Designing a minibinder against a Streptomyces NADAR family protein

Target sequence: MEDVVYPSVAHAYWALSVTQPEVRSAIATAGTAAAAGELAAKTARREGWDHIRLAVMTSLLRAKYDQHPELAGILLATGNSTLVYDDLNSAFWGDNGGRGRNWTGRLLELVRSDIHMAQSVVPGL

Starting binder: MKNYYISYEDFEKFVEAFEKYLRSKGYKVESEEGRDENGNKYVTIEYDDDGDEVTIYADEKKTSVSLDWLFE

Folding the sequences together gives this model.
């Protein structure tokens, strides 16, 4: 797992959610993010996953935007827009027609703010 | 085909940033500007040989952005 490059944040998220090495390898090589999630669904989540998944996703998104400055430019270009994730399968991560918690979008707004903060000087930080 | 909506204030910067990103990935990027039936500005960006395209609309009442490439 240490040397595995994940095709997407979703692949990494689902691979980290499980403990069996063979399942993690299968997730890492899935052809799509959806396939990664389907593979993860066939086994149990890591113990305590619900307690940490928000922090895990936050770390993954911060790493993505640190690694991809060109994407940071797009994220900044969204100005102060509300960012939504159109995921019909997760009310926690997705907006789900306005009824979901949209944590994916909320975390991207946080990362957008992190980038702005890094480009400025805020007293006491 | 994907449709994105962004405020009038951010429209031109967002389109420019999106095109720059696609070109940085090696895509051949071609853009067409227009206005819809209600007079709203849009840009359609074609960026691969399979006919994949994105349309970005200026719309003050919508600020949603699809996260498939921002997230993934």
């Amino acid at each position: 797992m240490e040397d595995v490059v994940y095709p997407s944040v979703a692949h990494a998220y689902w691979a980290l959610s499980v403990t069996q090495p063979e399942v993690r390898s299968a997730i890492a090589t899935a052809g799509t993010a959806a396939a990664a999630g389907e593979l993860a669904a066939k086994t149990a989540r890591r113990e305590g996953w619900d307690h940490i998944r928000l922090a895990v996703m936050t770390s993954l998104l911060r790493a993505k935007y640190d690694q991809h400055p060109e994407l940071a430019g797009i994220l900044l270009a969204t100005g102060n827009s509300t960012l939504v994730y159109d995921d019909l399968n997760s009310a926690f991560w997705g907006d789900n027609g306005g009824r979901g918690r949209n944590w994916t979008g909320r975390l991207l707004e946080l990362v957008r703010s992190d980038i702005h903060m890094a480009q400025s000087v805020v007293p006491g930080l | 085909m994907k449709n994105y909506y962004i405020s009038y204030e951010d429209f031109e910067k967002f389109v420019e940033a999106f095109e720059k990103y696609l070109r940085s990935k090696g895509y051949k990027v071609e853009s067409e500007e227009g206005r819809d039936e209600n007079g709203n500005k849009y840009v359609t960006i074609e960026y691969d040989d399979d006919g994949d395209e994105v349309t970005i609309y200026a719309d003050e009442k919508k600020t949603s952005v699809s996260l498939d490439w921002l997230f993934e």

Every structure here, and every gain, loss or tie, is a computed estimate rather than a measurement.

Problem: The starting binder is the first template. Its D10, in the first helix, lightly brushes the target from A77 to S81. What does D10A do?

Solution: The variant ranks about the same, so the template stays. Alanine still grazes target A77, T78 and G79, suggesting the acid contributes little.

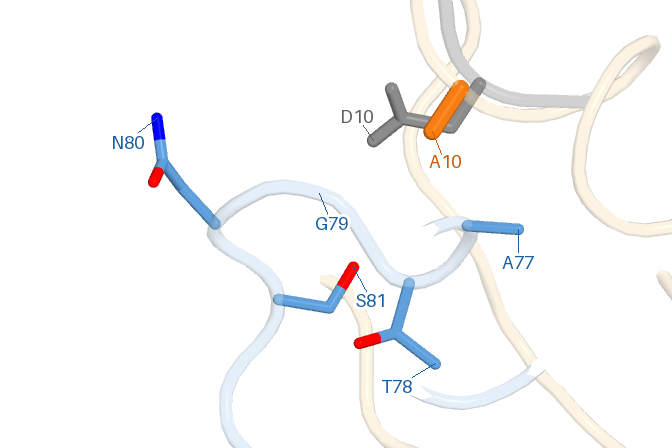
D10A beside target A77 to S81, with the old side chain gray, the new one orange and target residues blue. In every panel, a dashed line is a polar contact in that particular model; the discussion ignores those that don't recur across predictions.

Problem: On the same helix, F18 grazes target I74, and Y21 rests against target E70, L71 and I74. How does F18R/Y21F fare?

Solution: It ranks worse and is dropped. No reliable bound structure emerges, so contacts cannot explain the result, though a charged arginine may suit the nonpolar I74 poorly.

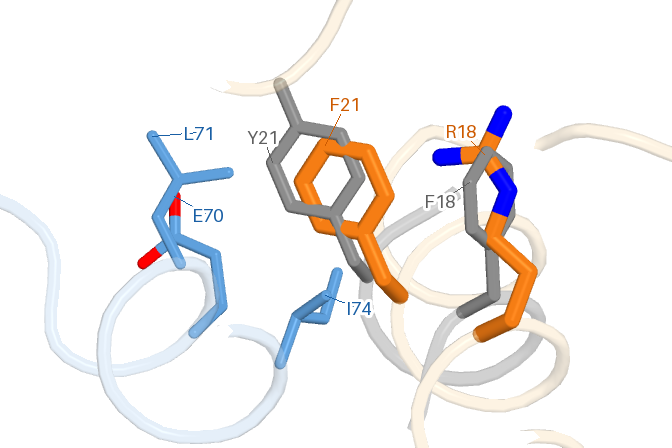
F18R/Y21F near target E70, L71 and I74.

Problem: The binder's helical E9 has no lasting target contact, while its loop residue L67 lies against target V84, Y85, T104 and L108. What comes of E9K/L67V?

Solution: The pair is expected to help and becomes the template. V67 nestles against target L83, Y85 and L108 and forms a backbone hydrogen bond with V84. K9 stays out of contact, and binder D68 nears the like-charged target D86. The shorter, strand-favoring valine may let the backbones meet, although neither swap is tested alone.

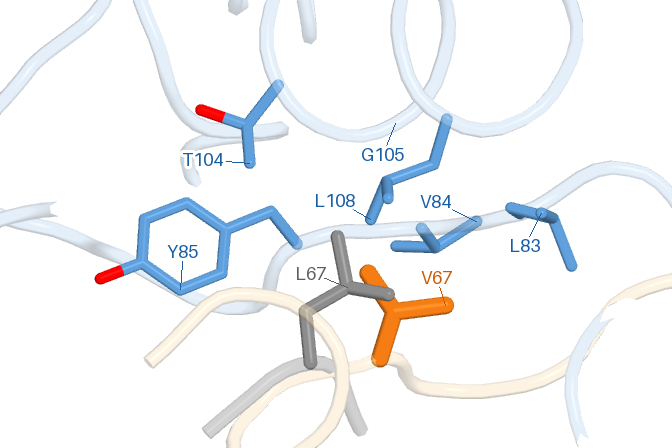
L67V among target L83, V84, Y85, T104 and L108.

Problem: Binder D10 still only skims target A77 to N80. Does D10N change anything?

Solution: This variant ranks better and is carried forward. N10 hydrogen-bonds to target S81 and the backbone of T78. The D68 charge pairing disappears, as do contacts from binder W69 and L70. Since alanine made no difference, the gain probably comes from the amide, which can donate hydrogen bonds, rather than from simply removing charge.

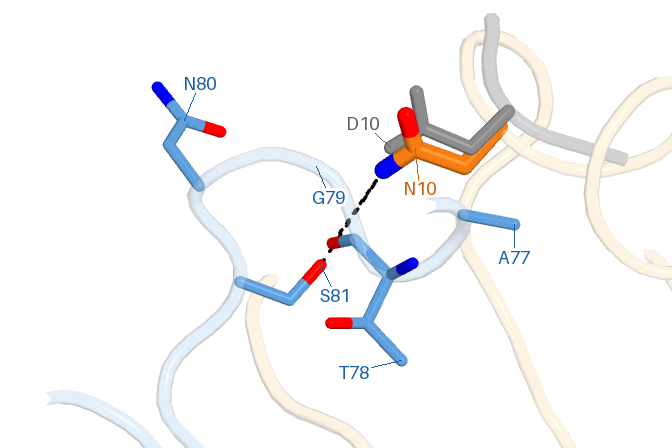
D10N beside target T78, S81 and their neighbors.

Problem: S66, in the binder's last strand, grazes target V84 and D86. The binder's terminal E72 hydrogen-bonds to target K64 through its backbone, and both bonds to and leans on Y85. What about S66P/E72D?

Solution: These swaps are expected to hurt and are discarded. D72 only brushes target S8, V9 and K64, P66 grazes V84, and binder N10 loses its bond to T78. Aspartate may be too short to reach Y85, and proline may distort the strand.

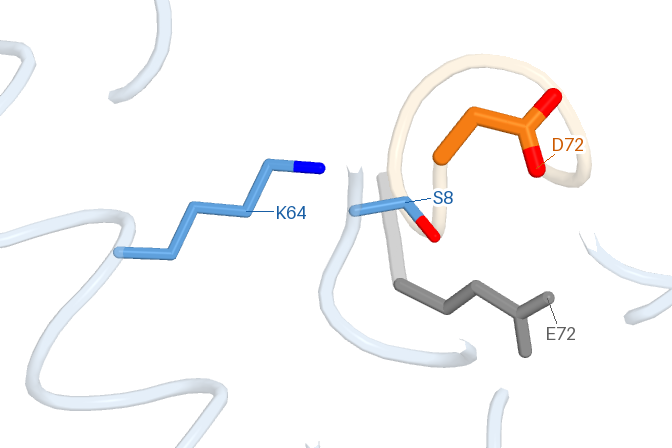
E72D near target S8 and K64, with the old binder laid onto the new pose.

Problem: Binder F18 now sits against target I74. Binder V65, in the last strand, contacts target T78 and pairs its backbone with T82 and V84. How does F18L/V65A compare?

Solution: It ranks far worse. L18 scarcely reaches I74, A65 keeps the backbone bonds but leaves T78, and N10's bond to T78 goes too. Two smaller side chains probably thin the packing, despite new contacts from the binder's tail.

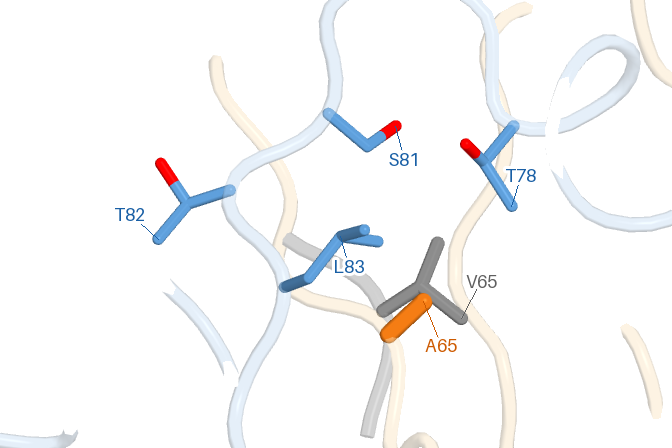
V65A near target T78, S81, T82 and L83.

Problem: Binder V65 again pairs with target T82 and V84, while neighboring S66 skims V84 and D86. What follows from V65A/S66P?

Solution: A large predicted loss rules it out. A65 loses its backbone bonds, P66 holds no contact, and N10 releases target T78. Proline lacks a backbone NH and fits strands poorly, so it plausibly helps undo pairing that survived the previous V65A variant.

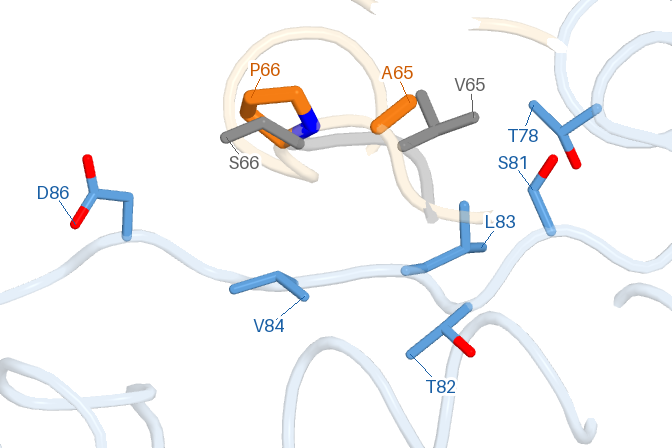
V65A/S66P along target T78, S81 to V84, and D86.

Problem: The binder's helical F14 covers target I74, A77 and T78, and its Y21 meets E70, L71 and I74. Where does F14L/Y21F land?

Solution: It ranks worse than the template. F21 keeps the tyrosine's partners, but L14 retains only A77, and N10's bond to T78 disappears. Leucine seems too small to span this patch, though the missing hydroxyl could also matter.

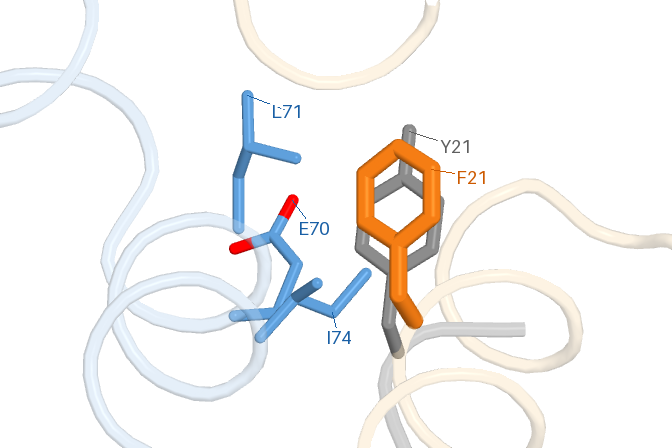
Y21F against target E70, L71 and I74.

Problem: I6, in the binder's first strand, makes no consistent target contact, while E72 engages target K64 and Y85. What does I6V/E72L bring?

Solution: The variant is expected to help and becomes the new template. L72 keeps the backbone bond to K64, adds one with target V9, and lies against Y85 and T104. V6 stays out of contact, and binder L70 gives up its bond to K64. A nonpolar side chain likely suits this recess, though V6 may contribute indirectly.

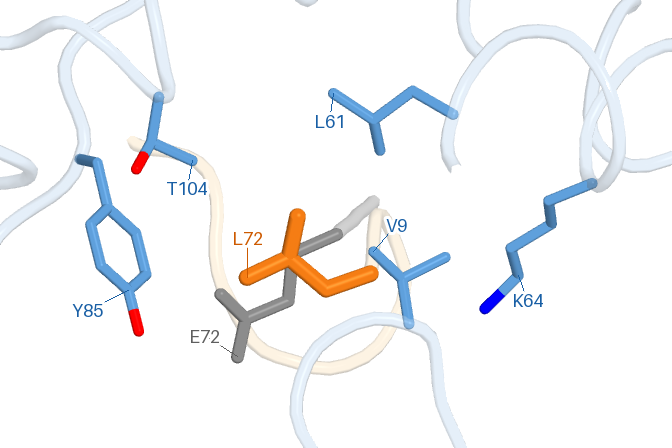
E72L among target V9, L61, K64, Y85 and T104.

Problem: The binder's helical K25 just reaches target H68, and L72 occupies the site by V9, K64, Y85 and T104. What happens with K25L/L72F?

Solution: The ranking is essentially unchanged, and the template stands. L25 has no stable contact. F72 rests on target V9, Y85 and T104 and makes backbone bonds with V9 and A10, while the K64 bond passes to binder L70. The site appears to accept either hydrophobic residue.

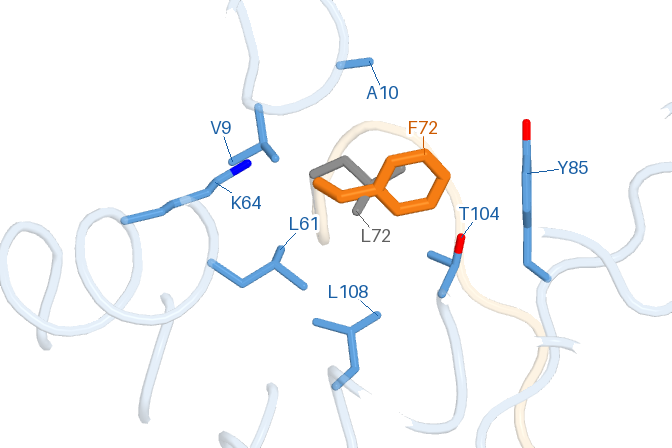
L72F among target V9, A10, K64, Y85 and T104.

Problem: K13, on the binder's first helix, grazes target A77. Does K13Q matter?

Solution: It ties with the template and is not kept. Q13 settles against A77, but binder S66 loses a hydrogen bond to target D86, so small changes may cancel.

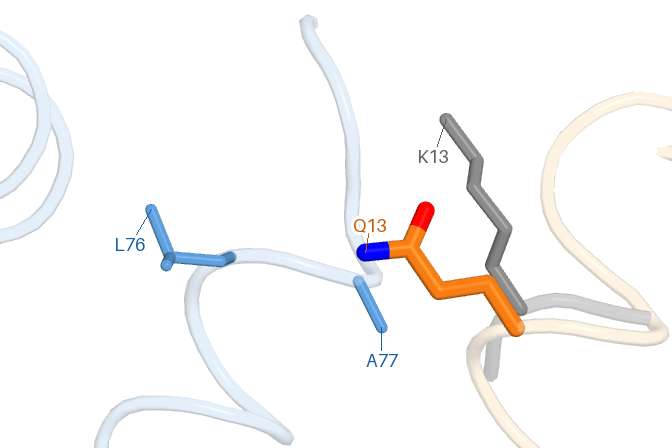
K13Q beside target L76 and A77.

Problem: Binder F18 contacts target I74, and binder V65 pairs with T82 and V84. What is the effect of F18V/V65A?

Solution: It is expected to hurt greatly. Both positions keep those contacts, leaving the size of the drop poorly explained, although binder S66 loses target D86 and binder L70 loses target L71. All three V65A variants fall far behind, which implicates that swap without isolating it.

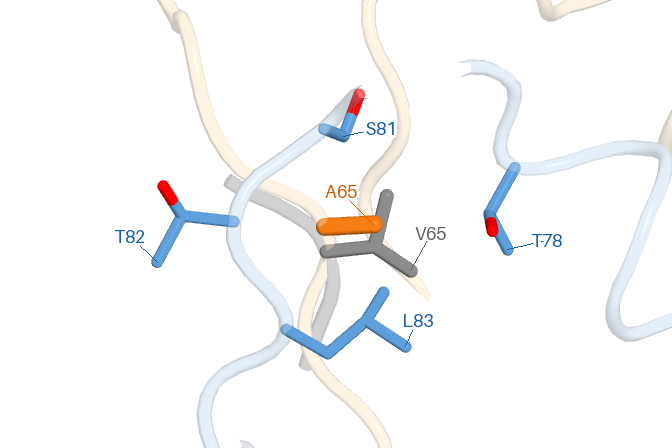
V65A beside target T78, S81, T82 and L83.

Problem: L70, in the binder's tail, leans on target L71. How does L70P do?

Solution: It ranks about level, so leucine stays. P70 keeps that contact and adds a backbone bond to target K64, while binder F71 trades target L108 for T78. This loop apparently accommodates a proline.

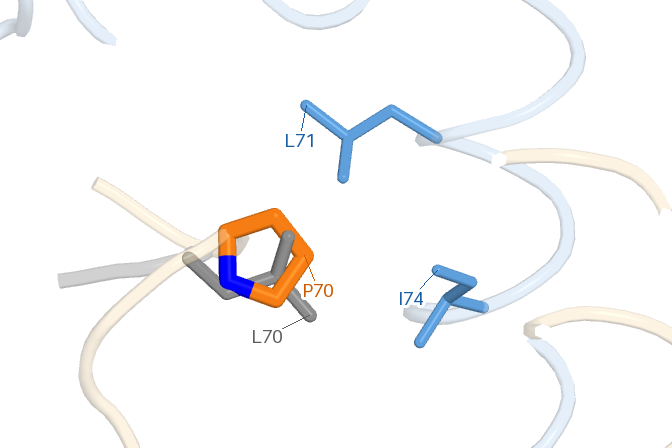
L70P near target L71 and I74.

Problem: The binder's helical K20 lies against target E70. Its V67 contacts target L83, Y85 and L108 and pairs with V84. What results from K20S/V67Q?

Solution: The variant ranks far worse. S20 loses E70, and Q67 holds only Y85, through packing and a hydrogen bond. Other contacts shift too, with N10 releasing target S81. A polar glutamine probably cannot replace valine in this greasy spot, though losing the lysine near an acid may add to the cost.

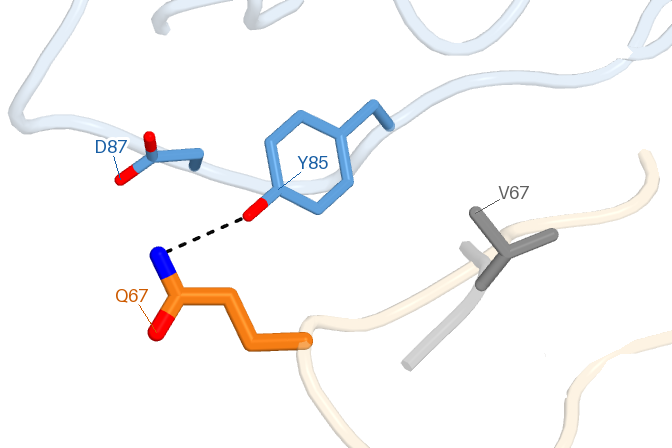
V67Q near target Y85 and D87, with the old binder laid onto the new pose.

Problem: Binder Y21 covers target E70, L71 and I74, and binder L70 also touches target L71. What does Y21L/L70Q do?

Solution: It is expected to hurt and is set aside. L21 keeps the same partners, but Q70 makes no lasting contact, and binder S66 and F71 lose target D86 and L108, respectively. The polar swap may loosen the tail, or leucine may cover less surface than tyrosine.

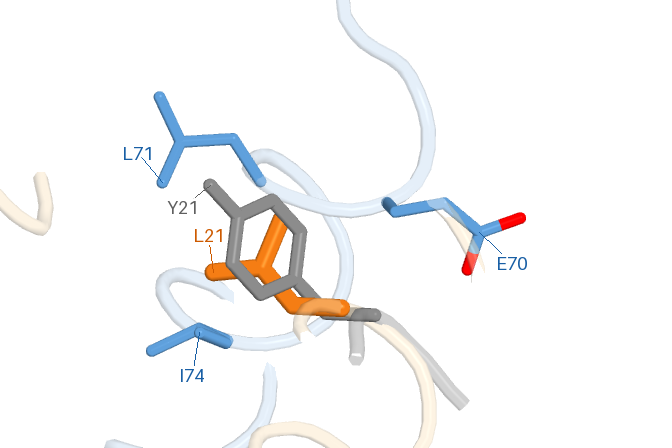
Y21L against target E70, L71 and I74.

Problem: Binder V65 pairs with target T82 and V84. The tail's F71 sits among target I74, L75 and L108, with a backbone bond to target Y65. How does V65P/F71L turn out?

Solution: It ranks far below the template. P65 contacts S81 and L83 and keeps the V84 bond but loses T82, as fits a residue without a backbone NH. Binder L71 merely grazes target K64. Weaker pairing and a vacated hydrophobic pocket probably both count.

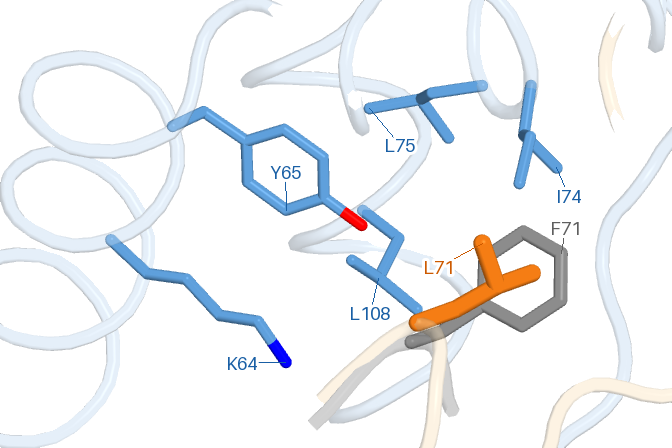
F71L near target K64, Y65, I74, L75 and L108.

Problem: Binder F14 spans target I74, A77 and T78, while the tail's D68 brushes target Y85. What about F14L/D68V?

Solution: The predicted harm is large. V68 settles on Y85, but L14 again keeps only A77, and N10 loses both hydrogen bonds. The phenyl ring may help seat the helix, although F14L is never tested alone.

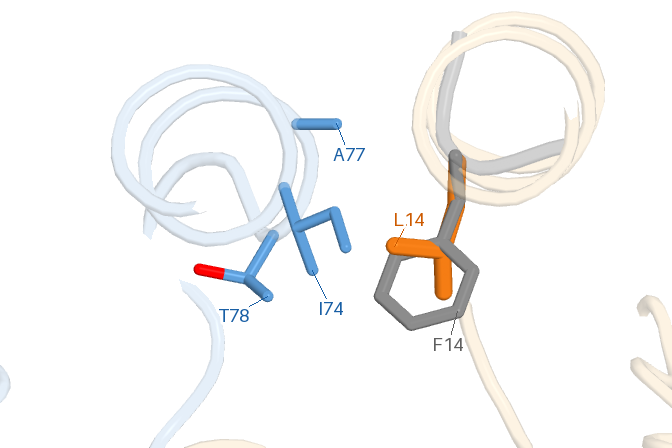
F14L beside target I74, A77 and T78.

The best design carries I6V/E9K/D10N/L67V/E72L. It ranks far better than the start, and its interface is predicted with confidence.

Final binder: MKNYYVSYKNFEKFVEAFEKYLRSKGYKVESEEGRDENGNKYVTIEYDDDGDEVTIYADEKKTSVSVDWLFL

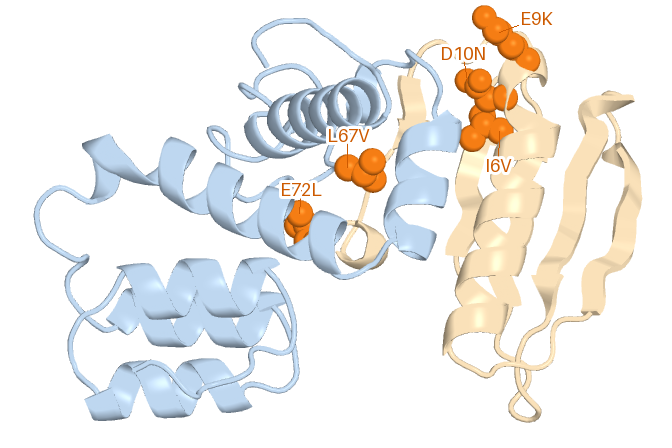
The final complex, with the target pale blue, the binder pale orange and the side chains that differ from the start as orange spheres.

The predictions favor a binder that grips this target with a helix, a strand and a hydrophobic tail. On the helix, they favor aromatic F14, F18 and Y21 around target I74, K20 beside target E70, and an asparagine at position 10 to hydrogen-bond with T78 and S81. Along the target's T82 to V84 strand, they favor valines at binder positions 65 and 67, pairing backbone to backbone. In the tail, they favor F71 against target I74, L75 and L108, and leucine or phenylalanine at position 72 against Y85 and T104.

Binder positions 10, 13 and 70 each tolerate a swap without gain, and proline is acceptable at 70. The predictions argue against proline at binder 65 or 66, alanine at 65, smaller replacements for the aromatic residues, and polar side chains at 18, 67 or 70. These warnings come from paired swaps, so each is an inference about the individual position.